Reshaping a minibinder against an actinomycete I36 family protein

A leucine in a loop, just past the end of a strand, was the landmark of the site on this target, a protein of peptidase inhibitor family I36 from Actinomycetes. The starting design, an 80-residue minibinder, was modelled nestling against it. All structures and binding outcomes described here were computed, not measured.

Target sequence: MTSRLRSALLAVGMSVTAALTPAGVAHADRASTAGAIGSCPSGYLCLYTGTDFAGDQFTVTSLVPNGTCVSLVDHGWGDRAHSAVNTHNSGAAMFMNDGCLGGPYQVPANSSLASFGGFTPRSVWVPRAW

Starting binder sequence: MLIKKFEGEKKNEKIVVEVYKFKKGNQIEFDARAIKYDKEGKEIKPPGENIVGVATASDEEEAYKLIVEEAKKKIKELSQ

Predicted complex (target, then binder):
């Protein structure tokens, strides 16, 4: 009984979009949905207020080679994020306190975290956008 | 301080991407913020749709060019 995955299955042949690829969103994915995680631009850390990449999105990248610590509190995003996508080719990190203190809770290169457990960040370190 | 603004539309929404420059100690931070307005001119929530591109002062010209290009991409994306 693989019921569940009906949804997902989407099977994959029938997934929305109906595309026919194992990587998920096919016809749109390969061209129009831009990357596996969809709405996160390449070279960014994207944070979402909900789990599973739902809700509001905050996007951030560094413009300098050594990367940047960014205060989520200064941007009104302290303790709001519950999932993340990292489209950098290097790891990013989330921190419990402002000023990149109290961590790291890492978000590896080219990866996503659908849930942080009970962790919510108040600052992040991000590498330079490619 | 607001240093650049890009405007676009999508159906009943007006979209603005604003680029700000702040001095933070010995650093310069450039932020790009996306704001949407309904057809009555009221800001559509949520306010957390900020794009943040942060730079240090040692490379201010390059950082400015990068945040402006990112803001242009964002206005185009949001207006489609």
């Amino acid at each position: 009984m693989t019921s569940r995955l009906r949804s997902a299955l989407l099977a994959v042949g029938m997934s929305v979009t109906a595309a026919l690829t194992p990587a998920g969103v096919a016809h749109a994915d390969r061209a129009s949905t831009a990357g596996a995680i969809g709405s996160c631009p390449s070279g960014y850390l994207c944070l979402y207020t909900g789990t599973d990449f739902a809700g509001d999105q905050f996007t951030v990248t560094s413009l300098v080679p050594n990367g940047t610590c960014v205060s989520l509190v200064d941007h009104g995003w302290g303790d709001r994020a519950h999932s993340a996508v990292n489209t950098h080719n290097s790891g990013a990190a989330m921190f419990m306190n402002d000023g990149c203190l109290g961590g790291p809770y890492q978000v590896p290169a080219n990866s996503s975290l659908a849930s942080f457990g009970g962790f919510t960040p108040r600052s992040v370190w991000v590498p330079r956008a490619w | 301080m607001l240093i650049k603004k890009f405007e676009g539309e999508k159906k009943n929404e007006k979209i603005v991407v604003e680029v700000y420059k702040f001095k933070k100690g010995n650093q310069i931070e450039f932020d790009a913020r996306a704001i949407k307005y309904d057809k009555e001119g009221k800001e559509i929530k949520p306010p957390g749709e900020n794009i943040v591109g942060v730079a240090t002062a040692s490379d201010e010209e390059e950082a400015y060019k990068l945040i402006v290009e990112e803001a242009k991409k964002k206005i185009k994306e949001l207006s489609q």

At the start, target Leu63 lay against Ala55 of the binder's fourth strand and Leu66 and Ile67 of its helix. Binder Val54 shared a backbone hydrogen bond with that leucine and rested on target Thr68. Binder Lys24 formed a salt bridge with target Asp74, and binder Glu70 hydrogen-bonded to target Tyr44. Each mutant was made from the best binder so far, called the reference, and compared with it.

The mutant combining Asp31 to Tyr, Val52 to Glu and Ala55 to Gly was predicted to be a worse binder than the reference. Asp31, in the third strand, had grazed target His75, and Val52, in the fourth, had grazed target Thr59 and Thr61. The mutant could not be placed reliably. Glycine removed the methyl group that met target Leu63 and may have loosened the strand, but any of the mutations could have been responsible.

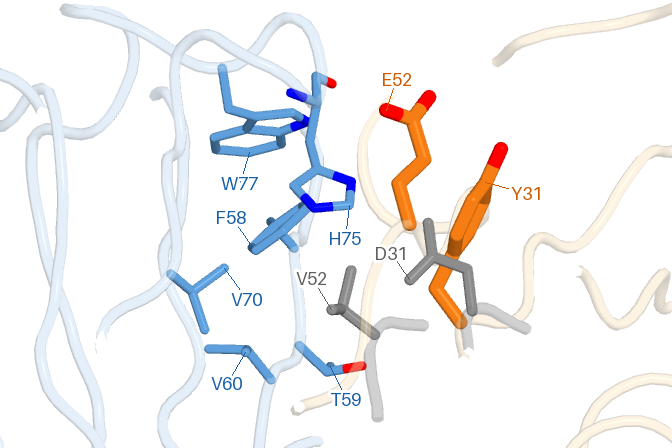
Val52 to Glu and Asp31 to Tyr laid onto the reference pose, with old side chains gray, new ones orange and target residues, including Phe58, Val60 and His75, blue. Only one of the repeated predictions is pictured each time, with dashes for its possible hydrogen bonds; the text follows the consensus of the predictions, so the two can differ.

With Lys24 to Ser, Asp31 to Met and Glu62 to Gly in place, the binder was expected to bind less well, and its position became uncertain. Serine in the second strand could not replace the lysine's salt bridge to target Asp74. Binder Glu62 had made no lasting contact, though glycine there may have weakened the helix.

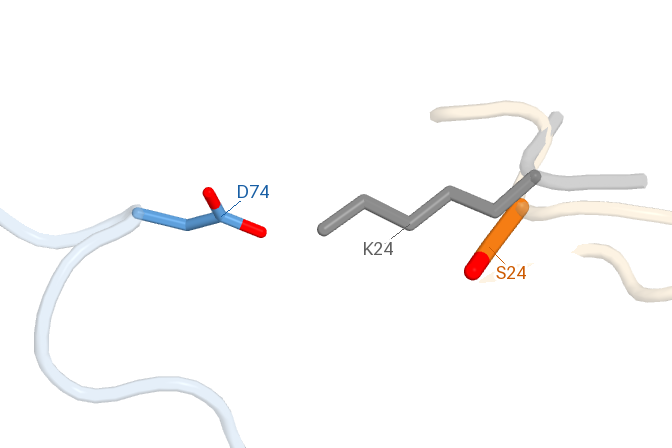
Lys24 to Ser laid onto the reference pose, with target Asp74.

For Asn50 to Ser, Glu70 to Asp and Lys74 to Ile, computed binding deteriorated, and no dependable pose emerged. Binder Asn50, in the fourth strand, had only brushed target Thr59, and binder Lys74, in the helix, had no regular partner. The shorter aspartate perhaps fell short of target Tyr44, although that mutation was not tested alone.

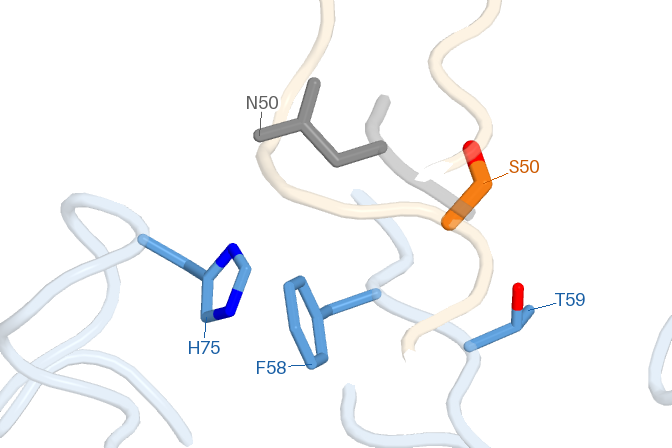
Asn50 to Ser laid onto the reference pose, with target Phe58, Thr59 and His75.

In terms of predicted binding, Asn50 to Glu, Val54 to Ile and Ala57 to Leu together were an improvement, and this mutant became the reference. Ile54 kept the valine's contacts, added a backbone hydrogen bond with target Thr61 and reached target Ser62 and Val70. Leu57, in a loop, met target Val64 where alanine had found no steady partner, while Glu50 still only brushed target Thr59. Binder Glu49 also gained a backbone bond with target Thr59, and binder Ile51 settled against target Val60. Longer strand pairing and more buried nonpolar surface probably contributed.

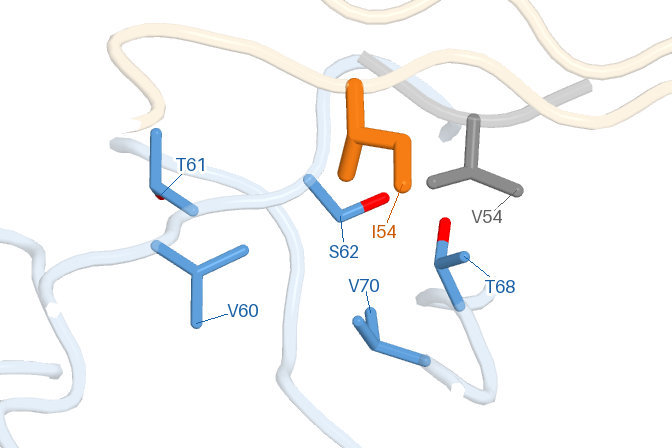
Val54 to Ile, with the old binder laid onto the new pose, beside target Thr61, Ser62, Thr68 and Val70.

For Thr56 to Pro, the modelled binding outlook was negative. The threonine, at the end of the fourth strand, had lightly touched target Val64 and Thr68, and the mutant had no trustworthy placement. Proline restricts the backbone, which may not have suited the way this reference sat on the target.

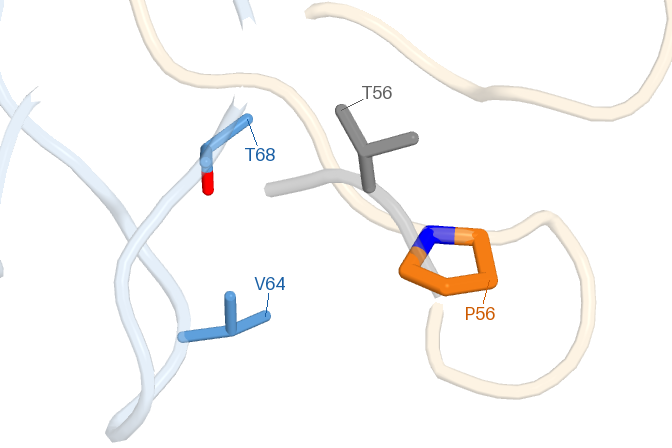
Thr56 to Pro, with target Val64 and Thr68.

Introducing Tyr37 to His, Ile51 to Phe and Val52 to Leu brought a decline in predicted binding. Binder position 37 stayed out of steady contact. Ile51 had been tucked against target Phe58, Val60 and His75, whereas Phe51 kept only a backbone hydrogen bond to target Thr59. Leu52 lost the valine's backbone bond to target Tyr44. As the pose shifted, binder Leu66 gained contact with target Leu63, but binder Glu49 and Ile54 let go of target Thr59 and Thr68, respectively. The aromatic ring may have been too bulky for the isoleucine's niche.

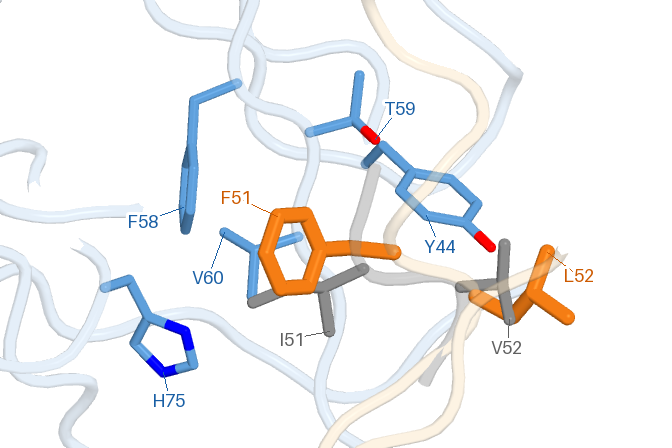
Ile51 to Phe and Val52 to Leu, with target Tyr44, Phe58, Thr59, Val60 and His75.

The Lys42 to Pro mutant was computed to be a poorer binder than the reference and could not be positioned with confidence. This loop lysine had no stable contact with the target, so the contacts did not explain the loss.

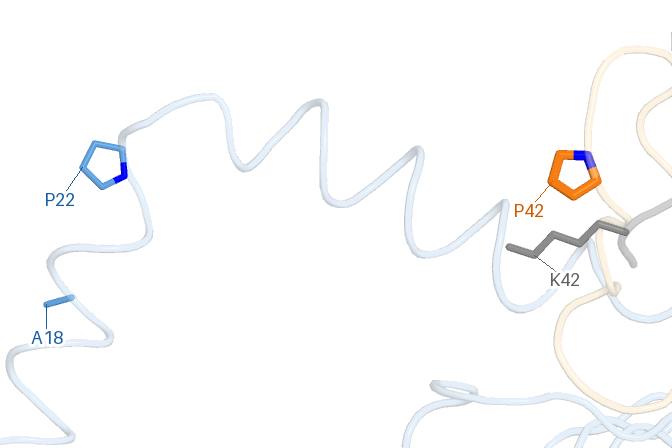
Lys42 to Pro, with target Ala18 and Pro22.

With Glu18 to Ser, Ile54 to Leu and Leu66 to Met in place, the binder was predicted to bind worse, and its pose was unresolved. Glu18, in the second strand, had no steady target partner, and Leu66 had only skimmed target Leu63. Ile54 had been much more engaged, so leucine's different shape may have fitted poorly against target Ser62, Thr68 and Val70, but the mutations were not separated.

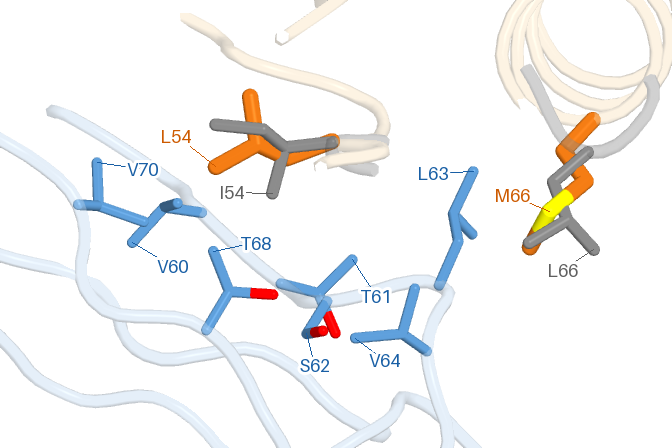
Ile54 to Leu and Leu66 to Met, with target Ser62, Leu63, Thr68 and Val70.

For Ile35 to Tyr, Lys42 to Phe and Ile67 to Met, modelled binding deteriorated sharply, leaving no credible pose. Neither Ile35, in the third strand, nor Lys42 had held the target, but Ile67 had pressed on target Leu63. A more flexible methionine may have supported that leucine less well, or the new aromatic rings may have disturbed the binder's fold.

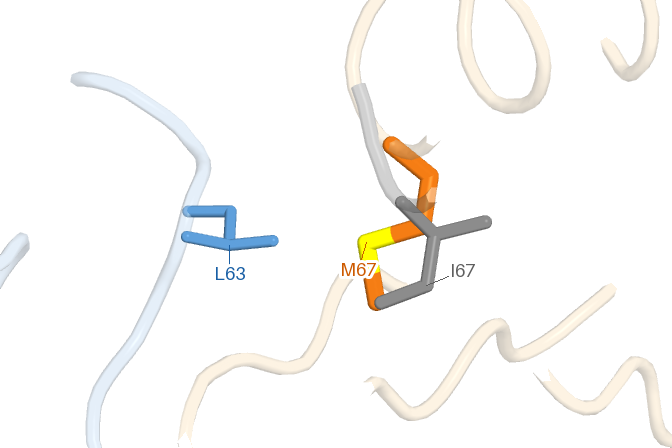
Ile67 to Met, with target Leu63.

In terms of computed binding, Asp31 to Glu, Gly53 to Ile, Ala63 to Gly and Leu66 to Met were a step forward, and all passed into the new reference. The longer Glu31 hydrogen-bonded to target His75, which aspartate had only grazed. Ile53 supplied a strand-favoring hydrophobic side chain that covered target Tyr44, Thr61 and Leu63. Met66 lay across target Leu63 and Val64, while binder Gly63, in the helix, made no steady contact.

The pose shifted as well. Binder Val52 took over backbone pairing with target Thr59 from binder Glu49 and Ile51 and met target Val60, while Ile51 left target Phe58 for Tyr44. This suggested that the strands had changed register, though no single mutation could be credited.

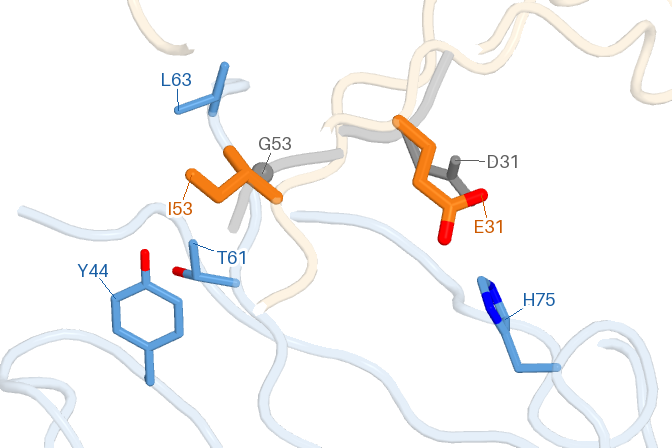
Gly53 to Ile and Asp31 to Glu, with target Tyr44, Thr61, Leu63 and His75.

For Ala55 to Met, the predicted outlook was strongly negative. Met55 retained contact with target Leu63 and reached target Val64, but binder Met66 lost its own hold on that valine. The long side chain probably crowded a space suited to alanine, so its added contact was a poor guide to the outcome.

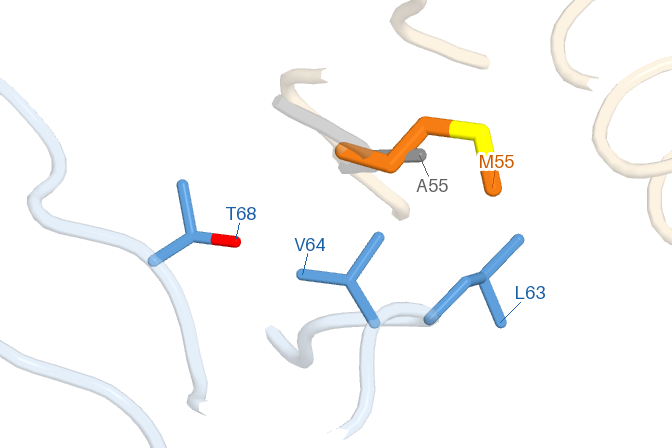
Ala55 to Met, with target Leu63, Val64 and Thr68.

Introducing Thr56 to Pro into the current reference gave a large improvement in predicted binding, and the mutation was kept. Threonine had skimmed target Val64 and Thr68, whereas the nonpolar proline ring sat against target Leu63 and Val64. The pose moved again: binder Glu29 replaced Glu31 in hydrogen bonding to target His75, and the backbone of binder Gly48 bonded to target Trp77. The gain came even though binder Glu49 approached the like-charged target Asp56, and binder Ile51 and Ile53 lost packing against target Tyr44 and Leu63, respectively. Since the same mutation had fared badly earlier, the intervening changes had presumably created a geometry that suited proline.

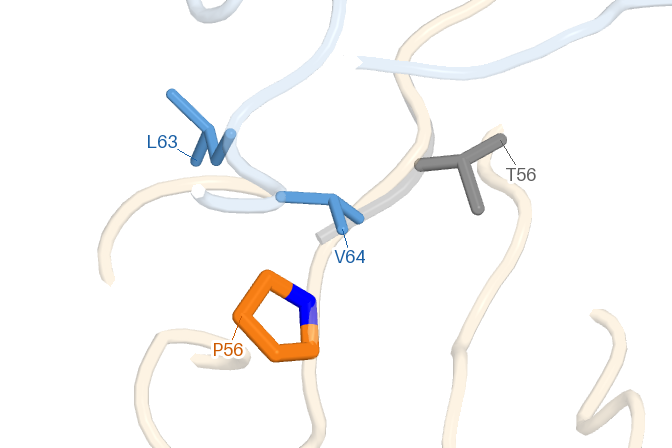
Thr56 to Pro, with the old binder laid onto the new pose, beside target Leu63 and Val64.

The mutant carrying Glu7 to His, Ile54 to Glu and Glu77 to Met was modelled as about as good a binder as the reference, which was retained. Binder position 7, in the first strand, had no steady contact, and binder position 77, in the helix, still just brushed target Ser39. Glu54 preserved the backbone bonds to target Thr61 and Leu63 and lay against target Ser62, Thr68 and Val70, while binder Glu50 lost its packing against target His75. In this pose, backbone pairing at position 54 seemed to matter more than a hydrophobic side chain.

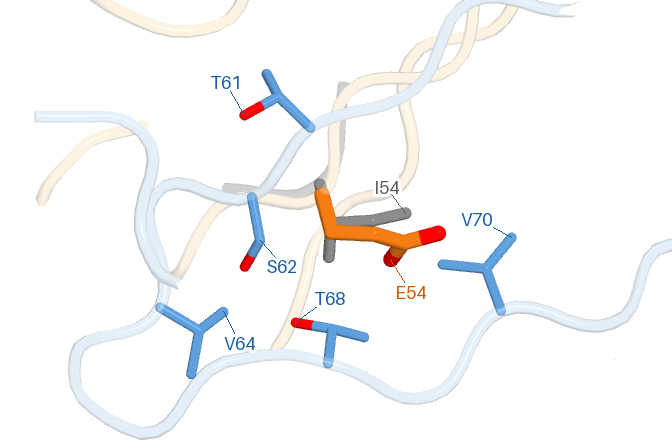
Ile54 to Glu, with target Thr61, Ser62, Thr68 and Val70.

With Ile51 to Val in place, the binder was expected to bind about the same, and the reference stood. Both side chains rested on target Thr59, and binder Glu70 picked up contact with target Tyr44. Isoleucine's extra carbon appeared dispensable here.

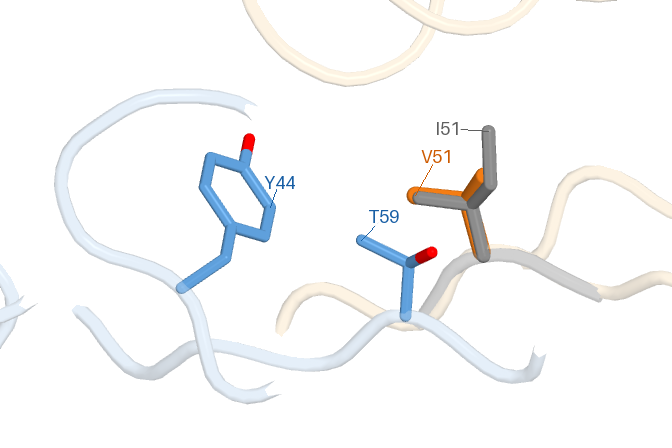
Ile51 to Val, with target Tyr44 and Thr59.

For Glu29 to Ser, Val52 to Pro, Ile54 to Val and Pro56 to Asn, computed binding fell steeply, with no reliable placement. Val52 had paired with the backbone of target Thr59 and Thr61 while nestling among target Phe58, Val60 and His75. Proline lacks the amide hydrogen needed for full pairing and probably disrupted it. Losing the Glu29 bond to target His75, trimming Ile54 and removing the ring beside target Leu63 and Val64 could each have added to the damage.

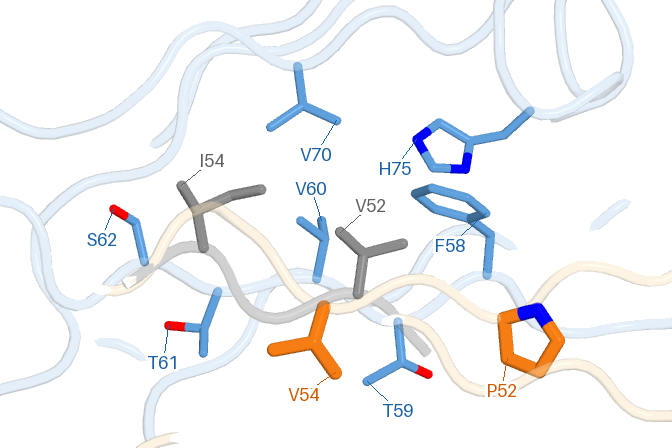
Val52 to Pro and Ile54 to Val laid onto the reference pose, with target Phe58 through Ser62, Val70 and His75.

In terms of predicted binding, Ile51 to Glu, Val52 to Ile and Glu70 to Leu were a step backward. Ile52 kept the valine's contacts, and Leu70 added target Tyr44 to the existing contact with target Pro41. However, Glu51 hardly reached target Thr59, and binder Glu31 slipped off target His75. Losing a branched, strand-favoring residue at position 51 was one plausible cause.

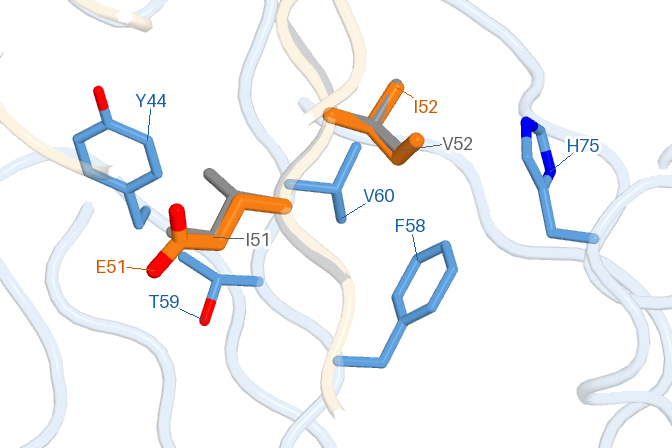
Val52 to Ile and Ile51 to Glu, with target Tyr44, Phe58, Thr59, Val60 and His75.

The best design overall carried Asp31 to Glu, Asn50 to Glu, Gly53 to Ile, Val54 to Ile, Thr56 to Pro, Ala57 to Leu, Ala63 to Gly and Leu66 to Met. It was predicted to bind far better than the start, with a confidently modelled interface.

Final binder sequence: MLIKKFEGEKKNEKIVVEVYKFKKGNQIEFEARAIKYDKEGKEIKPPGEEIVIIAPLSDEEEGYKMIVEEAKKKIKELSQ

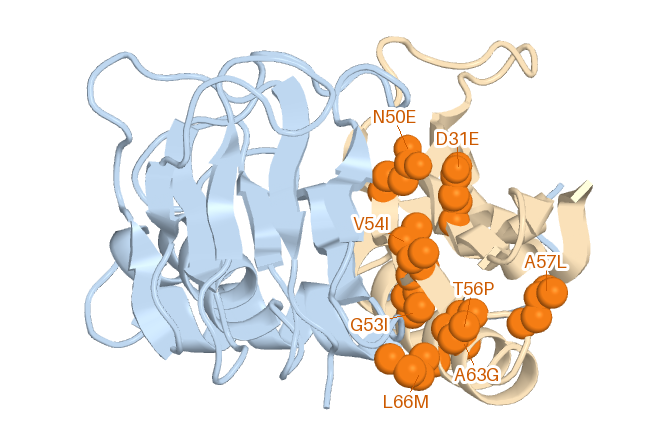
The final complex, with the target pale blue, the binder pale orange and side chains that differ from the start as orange spheres.

The predictions favored a binder strand paired along target Gln57 to Leu63 through the backbones of binder positions 50, 52 and 54. They favored isoleucine or valine at 51 against target Thr59, valine at 52 among target Phe58, Val60 and His75, and isoleucine at 53 over target Tyr44, while 54 accepted isoleucine or glutamate. Around target Leu63 and Val64, the preferred binder surface was nonpolar, with a small alanine at 55, proline at 56 and methionine at 66. Binder glutamates at 29, 31 and 50 engaged target His75. Many of these preferences came from combined mutations and remained tentative.

The clearest things to avoid in the binder were a bulky methionine at 55 and proline at 42, with proline at 52 and phenylalanine or glutamate at 51 also suspect. Proline at 56 was favored only after other mutations had shifted the pose, so a mutation rejected on one reference could be worth testing again on another.